An arginine on a loop, next to helices bearing aspartates and hydrophobic side chains, was the most distinctive residue of this site. The target was a thiaminase-2/PQQC domain-containing protein from Pseudomonas, and the binder was an antibody Fv. All structures and effects here came from a predictive model rather than measurement, and real binding may differ.

Target sequence: MPSKAFIKGFRHELANRAFAFLAVGRMAERLDGDARGLFWKTYLDLEVFNGPRYEAAARRWGLGVTPGIASRLKAWAVSSVPKACHGLLLKVVYRETLKYLEWLKDLRRQGPADARAFLDYMVHQEEVQIEMMRIALSGRYSEITGSADDFFLKYNGRVLLFNDGEPCTFD

Starting Fv: VH: EVQLVESGAEVKKPGSSVKVSCKASGYSLRSTINHWVRQAPGQGLEWMGGIVPKEDKTYYAQKFQGRVTITADESTSTAYMELSSLRSEDTAVYYCARSFYRYYRQQVVWGQGTTVTVSS VL: QSALTQPASVSGSLGQSVTISCTGTSSDVGGGYIVSWYQQHPGKAPNLMIYELTRASGVSNRFSGSKSGNTASLTISGLQAEDEADYYCSSYTSSNHLVFGGGTKLTVL

Numbering runs sequentially along each chain, not by an antibody scheme. Binder residues are marked heavy-chain or light-chain. Each variant was compared with the parent sequence, meaning the best design up to that point.

The first substitution was heavy-chain K54R, in CDR-H2. The lysine lay against target D149 and L153 and formed a salt bridge with D150. Predicted affinity was higher, and the variant became the parent sequence. Arginine kept the same partners, so no new contact explained the gain. Its broad guanidinium group may have paired better with the carboxylate on this acidic helix.

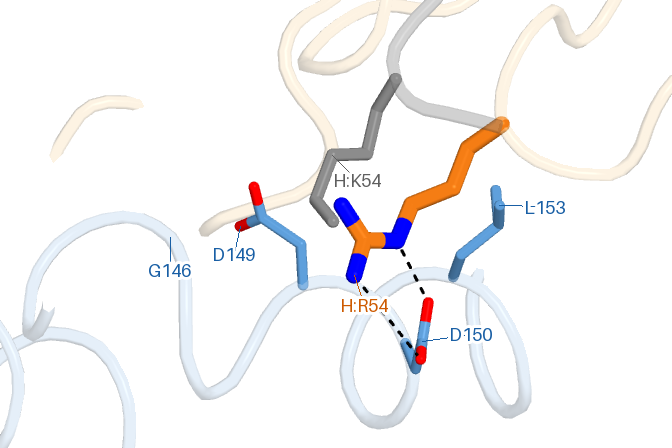
Heavy-chain K54R, with the old side chain in gray, the new one in orange, and target G146, D149, D150 and L153 in blue. In every panel, a dashed line is a polar contact in that particular model; a bond that most other predictions lack is treated as absent in the text.

Light-chain I34F changed a CDR-L1 isoleucine that touched target G157 and V159 and shared a backbone hydrogen bond with G157. The predicted effect was negative, so isoleucine stayed. Phenylalanine preserved the G157 interactions but lost V159. Heavy-chain R54 gained a salt bridge to target D149, while heavy-chain R102 left target D45. A compact, branched side chain probably fitted this loop better than a flat ring.

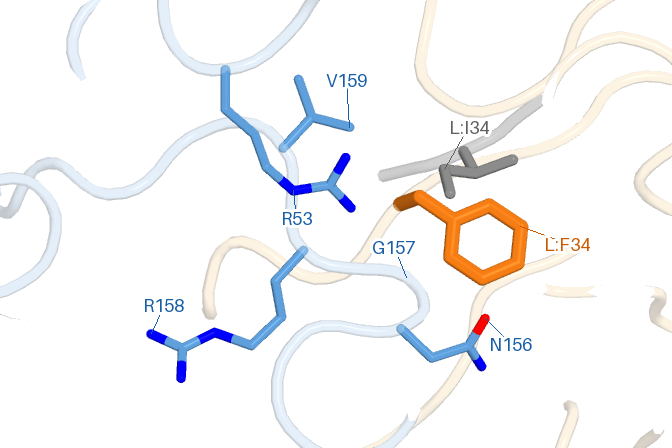
Light-chain I34F beside target R53 and the loop from N156 to V159.

The neighboring tyrosine, which rested against target R158, was replaced in light-chain Y33I. Predicted affinity was much lower, and the substitution was dropped. Isoleucine met target L160 instead, and the Fv shifted. Heavy-chain Y101 traded target D149 and L153 for F49, and heavy-chain E55 also lost L153. Aromatic rings can stack against arginine, and losing that option may have loosened the hold on the loop.

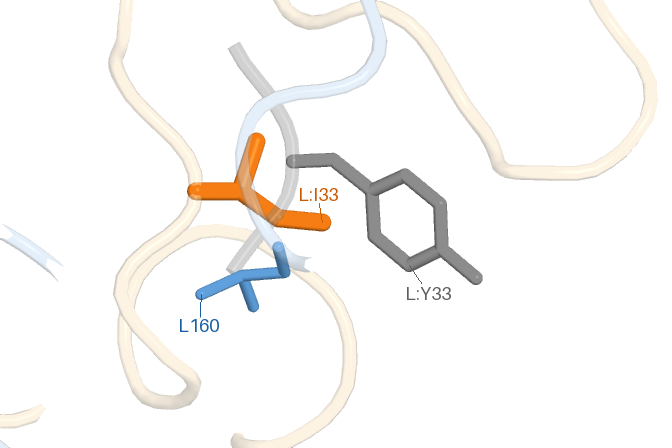
Light-chain Y33I near target L160, with the old binder laid onto the new pose.

In CDR-L2, light-chain L53S removed a leucine that contacted target F170. This had a positive predicted effect and was carried forward. Serine found no lasting partner, but the pose moved and heavy-chain R54 gained a salt bridge to target D149. Giving up the hydrophobic contact near the target's C-terminus may have let the Fv settle more favorably on the acidic helix.

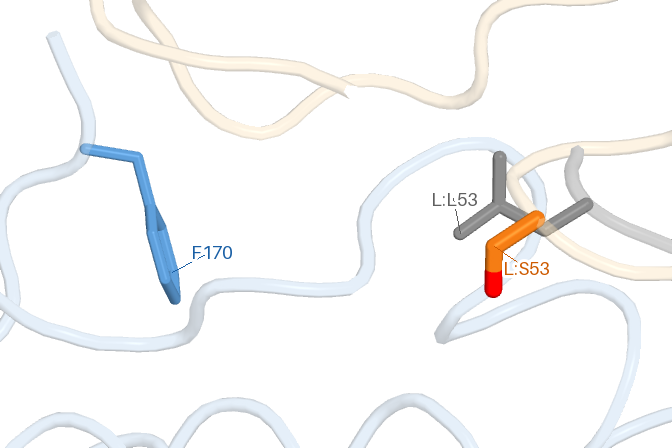
Light-chain L53S and target F170.

Heavy-chain Y103L altered a CDR-H3 tyrosine that had no consistent target contact in the parent sequence. The predicted effect was strongly negative, and tyrosine was retained. Leucine likewise stayed clear of the target, yet the pose changed. The contacts did not explain the result, although the ring might have supported the shape of CDR-H3.

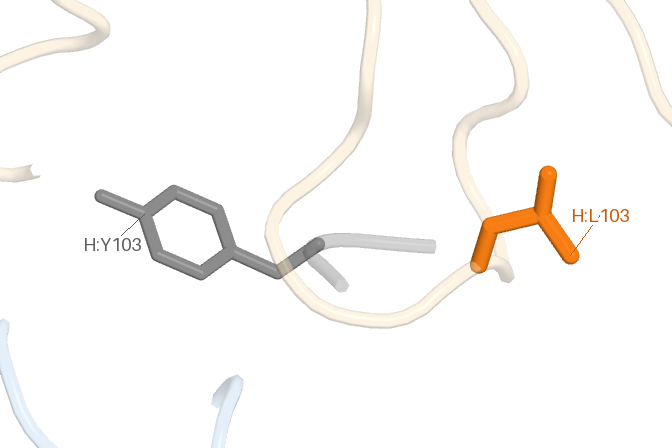
Heavy-chain Y103L, with the old binder superimposed on the new pose and no target residue close enough to show.

Light-chain E52F put an aromatic ring in place of a CDR-L2 glutamate that only grazed target V159. The variant had far lower predicted affinity and was set aside. Its placement on the target was too uncertain for contacts to be read. A bulky hydrophobic group may have been hard to accommodate beside the loop, but that remained a guess.

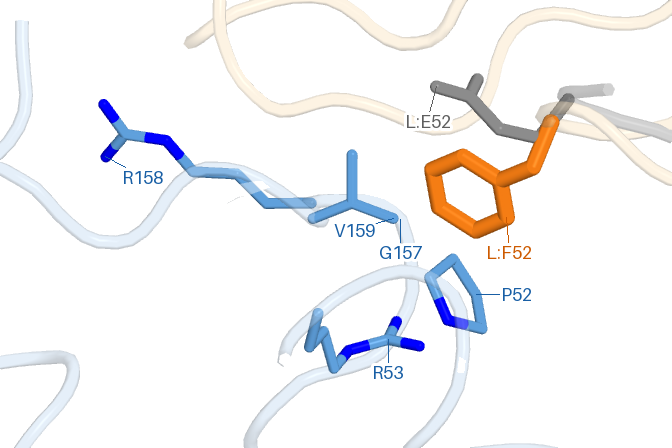
Light-chain E52F laid onto the earlier pose, with target P52, R53, G157, R158 and V159.

Heavy-chain R102G removed a CDR-H3 side chain that leaned on target T145 and formed a salt bridge with D149. Predicted affinity came out much lower, leaving the parent sequence unchanged. Glycine only brushed target D45 and F152, and in the altered pose heavy-chain Y104 moved from target V48 to K41. The missing charge pair was a likely cause, perhaps compounded by the backbone flexibility that glycine brings.

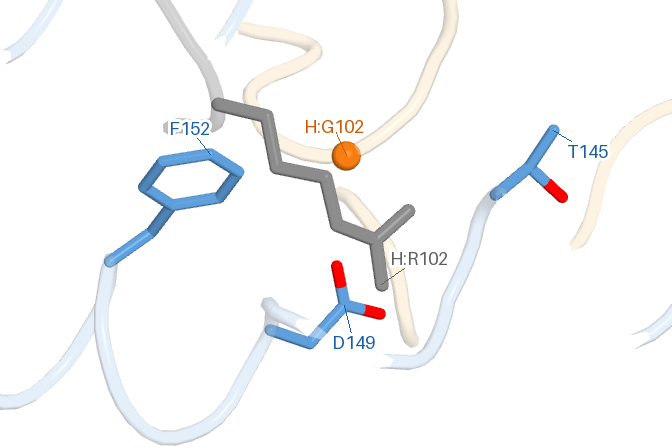
Heavy-chain R102G with target T145, D149 and F152, the old binder overlaid on the new pose.

Light-chain G32N added a side chain to a CDR-L1 glycine whose backbone was hydrogen-bonded to those of target V159 and L160. A large negative effect was predicted, and glycine was kept. Asparagine still bonded to both residues and also pressed against L160, but light-chain G31 lost its backbone hydrogen bond to target R158. Close backbone pairing may have depended on glycine's small size or conformational freedom.

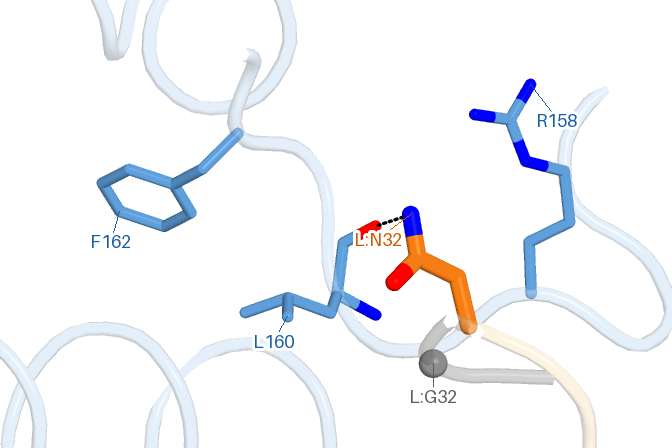
Light-chain G32N alongside target R158, L160 and F162.

At the base of CDR-H3, heavy-chain S99E replaced a serine with no persistent target contact. Predicted affinity was much higher, and this variant became the parent sequence. Glutamate itself only skimmed target N156, but the Fv repositioned. Heavy-chain S31 now touched target D149 and hydrogen-bonded to D150, and heavy-chain I33 reached target R158. Heavy-chain R54 and Y101 both gave up target D149. The benefit therefore seemed largely indirect, arising from a different seating of the surrounding loops.

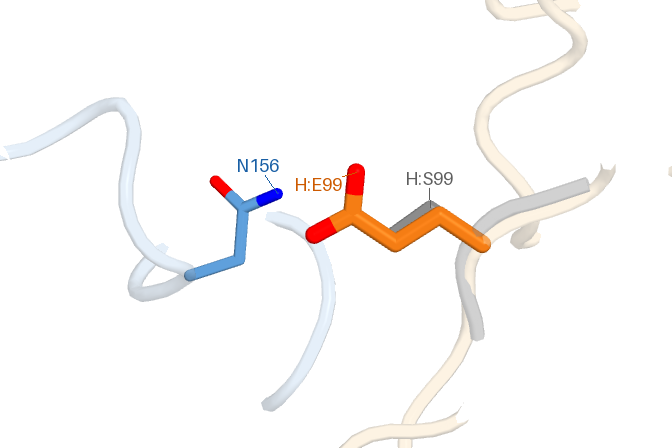
Heavy-chain S99E near target N156, with the old binder laid onto the new pose.

Heavy-chain Y59Q exchanged a CDR-H2 tyrosine that was in marginal contact with target R158. Its predicted effect was strongly negative, and it was not adopted. The pose changed so that the glutamine, along with heavy-chain I33 and V52, met target F170. Target R158 lost both its contact with heavy-chain I33 and a salt bridge with heavy-chain E55. Despite its light touch, the tyrosine may have helped organize the residues around that arginine.

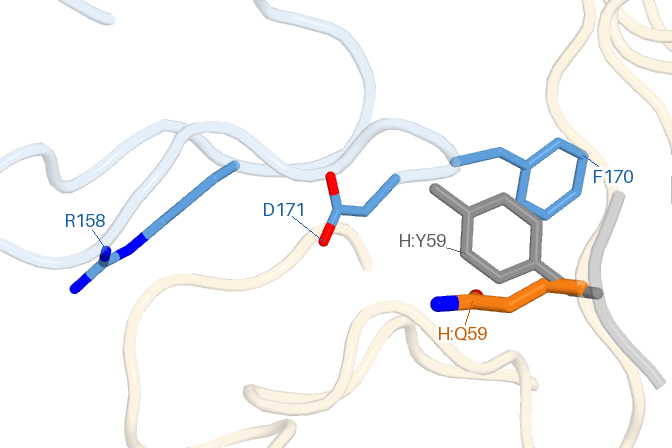
Heavy-chain Y59Q with target R158, F170 and D171.

Heavy-chain Y104K changed a CDR-H3 tyrosine that lay across target L44, D45 and V48 and made a backbone hydrogen bond to D45. Predicted affinity was lower, so tyrosine remained. Lysine made only faint contact with target L44 and D45, although heavy-chain R102 picked up target T145. Covering the nonpolar face of this helix apparently mattered more than offering a positive charge to its aspartate.

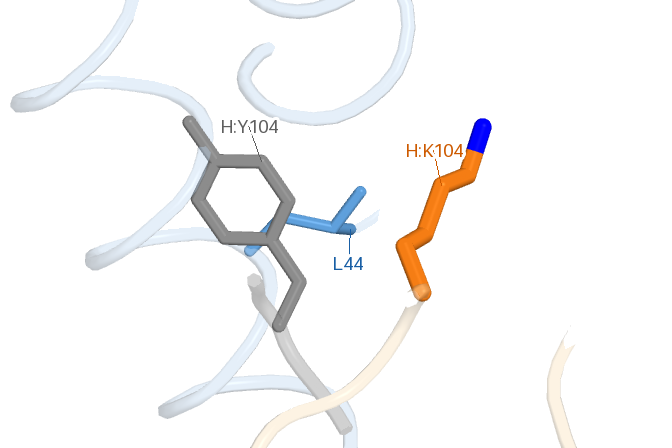
Heavy-chain Y104K and target L44, with the old binder superimposed on the new pose.

In CDR-H1, heavy-chain S31I replaced the serine that touched target D149 and hydrogen-bonded to D150. The result was a much lower predicted affinity, and serine was kept. Isoleucine scarcely reached target D149, the Fv moved, and target R158 parted from heavy-chain I33 and E55. A small hydroxyl probably suited the two carboxylates better than a larger side chain unable to donate a hydrogen bond.

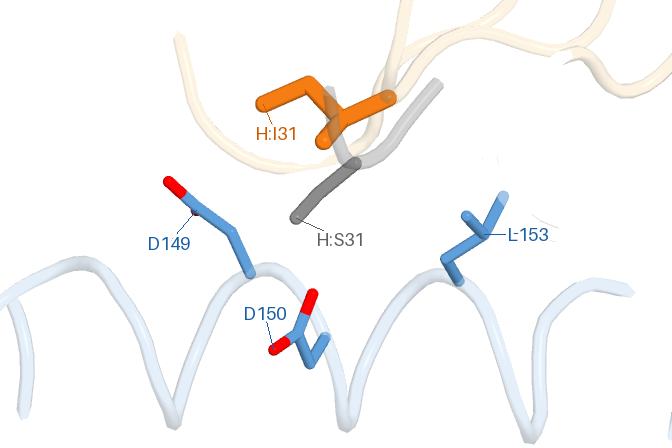
Heavy-chain S31I beside target D149, D150 and L153.

Heavy-chain Q107N shortened, by one methylene, a CDR-H3 glutamine that had no regular target partner. The predicted effect was large and negative, and the parent sequence stood. Asparagine had no partner either, but the pose shifted. Heavy-chain R54 and Y101 returned to target D149, while heavy-chain S31 lost both aspartates and heavy-chain I33 lost target R158. This resembled a reversal of the rearrangement seen with heavy-chain S99E, suggesting that the base of CDR-H3 helped set the orientation of the Fv.

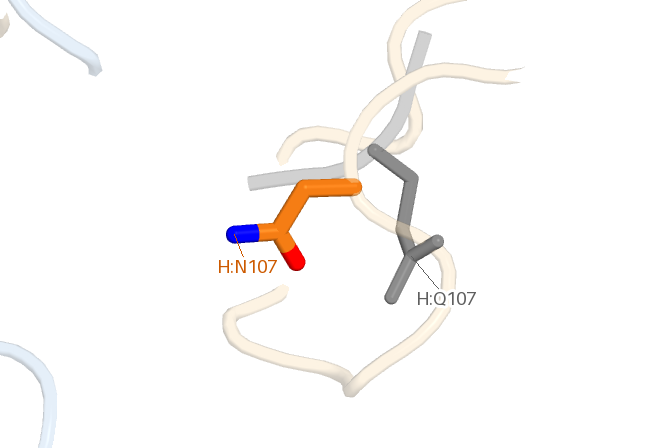
Heavy-chain Q107N, with no target residue near enough to be drawn.

Light-chain Y92S took away a CDR-L3 ring that sat against target R158. Predicted affinity was far lower, and the variant was discarded. Serine only grazed target G157. The overall pose held, but target R158 lost heavy-chain I33 and E55, and light-chain Y33 lost target L160. The tyrosine had probably held the arginine where both chains could engage it.

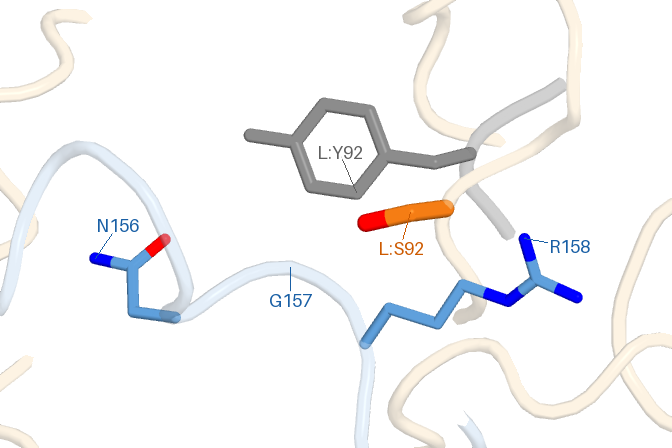
Light-chain Y92S with target N156, G157 and R158.

Light-chain Y92P replaced the same partner of target R158 with proline. The predicted effect was strongly negative, so tyrosine again stayed. Proline made little contact beyond a slight touch on target G157, and the same surrounding interactions disappeared. The shifted pose brought new hydrogen bonds, from heavy-chain Q106 to target N156 and from light-chain G32 to target V159, but these apparently could not offset the missing ring.

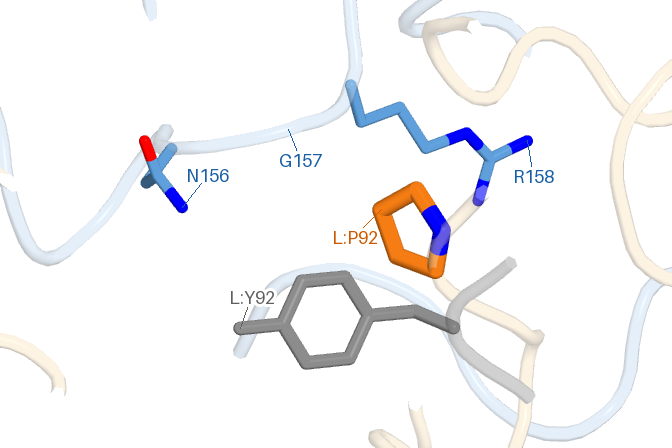
Light-chain Y92P next to target N156, G157 and R158.

With light-chain Y92L, a sizeable hydrophobic side chain stood in for the tyrosine against target R158. Much lower affinity was predicted, and the parent sequence was retained. Leucine held no stable target contact. The Fv moved, heavy-chain Q106 and light-chain Y51 hydrogen-bonded to target N156, and the network around target R158 came apart. Serine, proline and leucine all lost that network, which pointed to a need for tyrosine's flat aromatic face or its reach, beyond hydrophobicity alone.

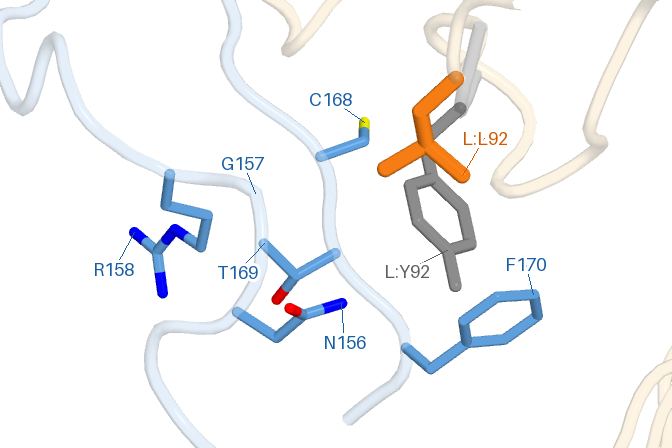
Light-chain Y92L with target N156, G157, R158, C168, T169 and F170.

Heavy-chain Y101R changed a CDR-H3 tyrosine that nestled among target D45, F49 and F152 and hydrogen-bonded to the F49 backbone. The predicted effect was negative, and the substitution was not kept. Arginine touched the same residues and formed a salt bridge with target D45, but lacked the bond to F49. Although the light chain gained polar contacts, heavy-chain S31, R102 and Y103 lost theirs to target D150, D149 and D45, respectively. The new charge pair seemed to cost more in neighboring interactions than it returned.

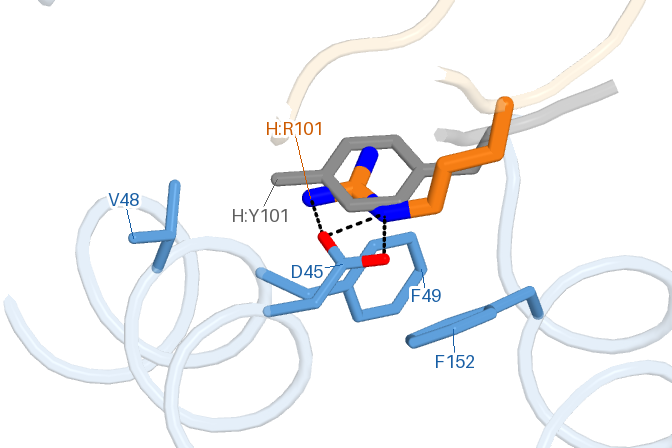
Heavy-chain Y101R among target D45, V48, F49 and F152.

The best design overall carried heavy-chain K54R + heavy-chain S99E + light-chain L53S. Its predicted affinity was much higher than that of the starting Fv, and its interface was modelled with confidence.

Final Fv: VH: EVQLVESGAEVKKPGSSVKVSCKASGYSLRSTINHWVRQAPGQGLEWMGGIVPREDKTYYAQKFQGRVTITADESTSTAYMELSSLRSEDTAVYYCAREFYRYYRQQVVWGQGTTVTVSS VL: QSALTQPASVSGSLGQSVTISCTGTSSDVGGGYIVSWYQQHPGKAPNLMIYESTRASGVSNRFSGSKSGNTASLTISGLQAEDEADYYCSSYTSSNHLVFGGGTKLTVL

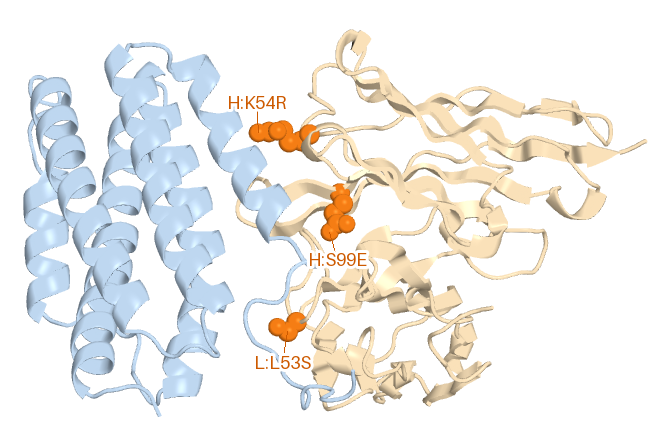
The whole final complex, with the target in pale blue, the binder in pale orange, and side chains that differ from the start as orange spheres.

The predictions favored a binder that surrounded target R158, using the aromatic rings of light-chain Y33 and Y92, the aliphatic side chain of heavy-chain I33 and the negative charge of heavy-chain E55. Along the same target loop, they preferred glycine at light-chain position 32 and isoleucine at 34. Target D149 and D150 were best met by heavy-chain R102 and R54 and the small hydroxyl of heavy-chain S31, while heavy-chain I33 and V52 covered target L153. The patch formed by target L44, D45, V48, F49 and F152 favored tyrosines at heavy-chain positions 101 and 104.

Residues with little direct contact also mattered, probably by setting the pose. The predictions preferred heavy-chain Y59, E99, Y103 and Q107, and light-chain E52 and S53. They argued against removing the rings around target R158, adding bulk beside its loop, stripping the acidic helix of its polar partners, or trading a well-seated tyrosine for a positive charge simply because an aspartate lay nearby.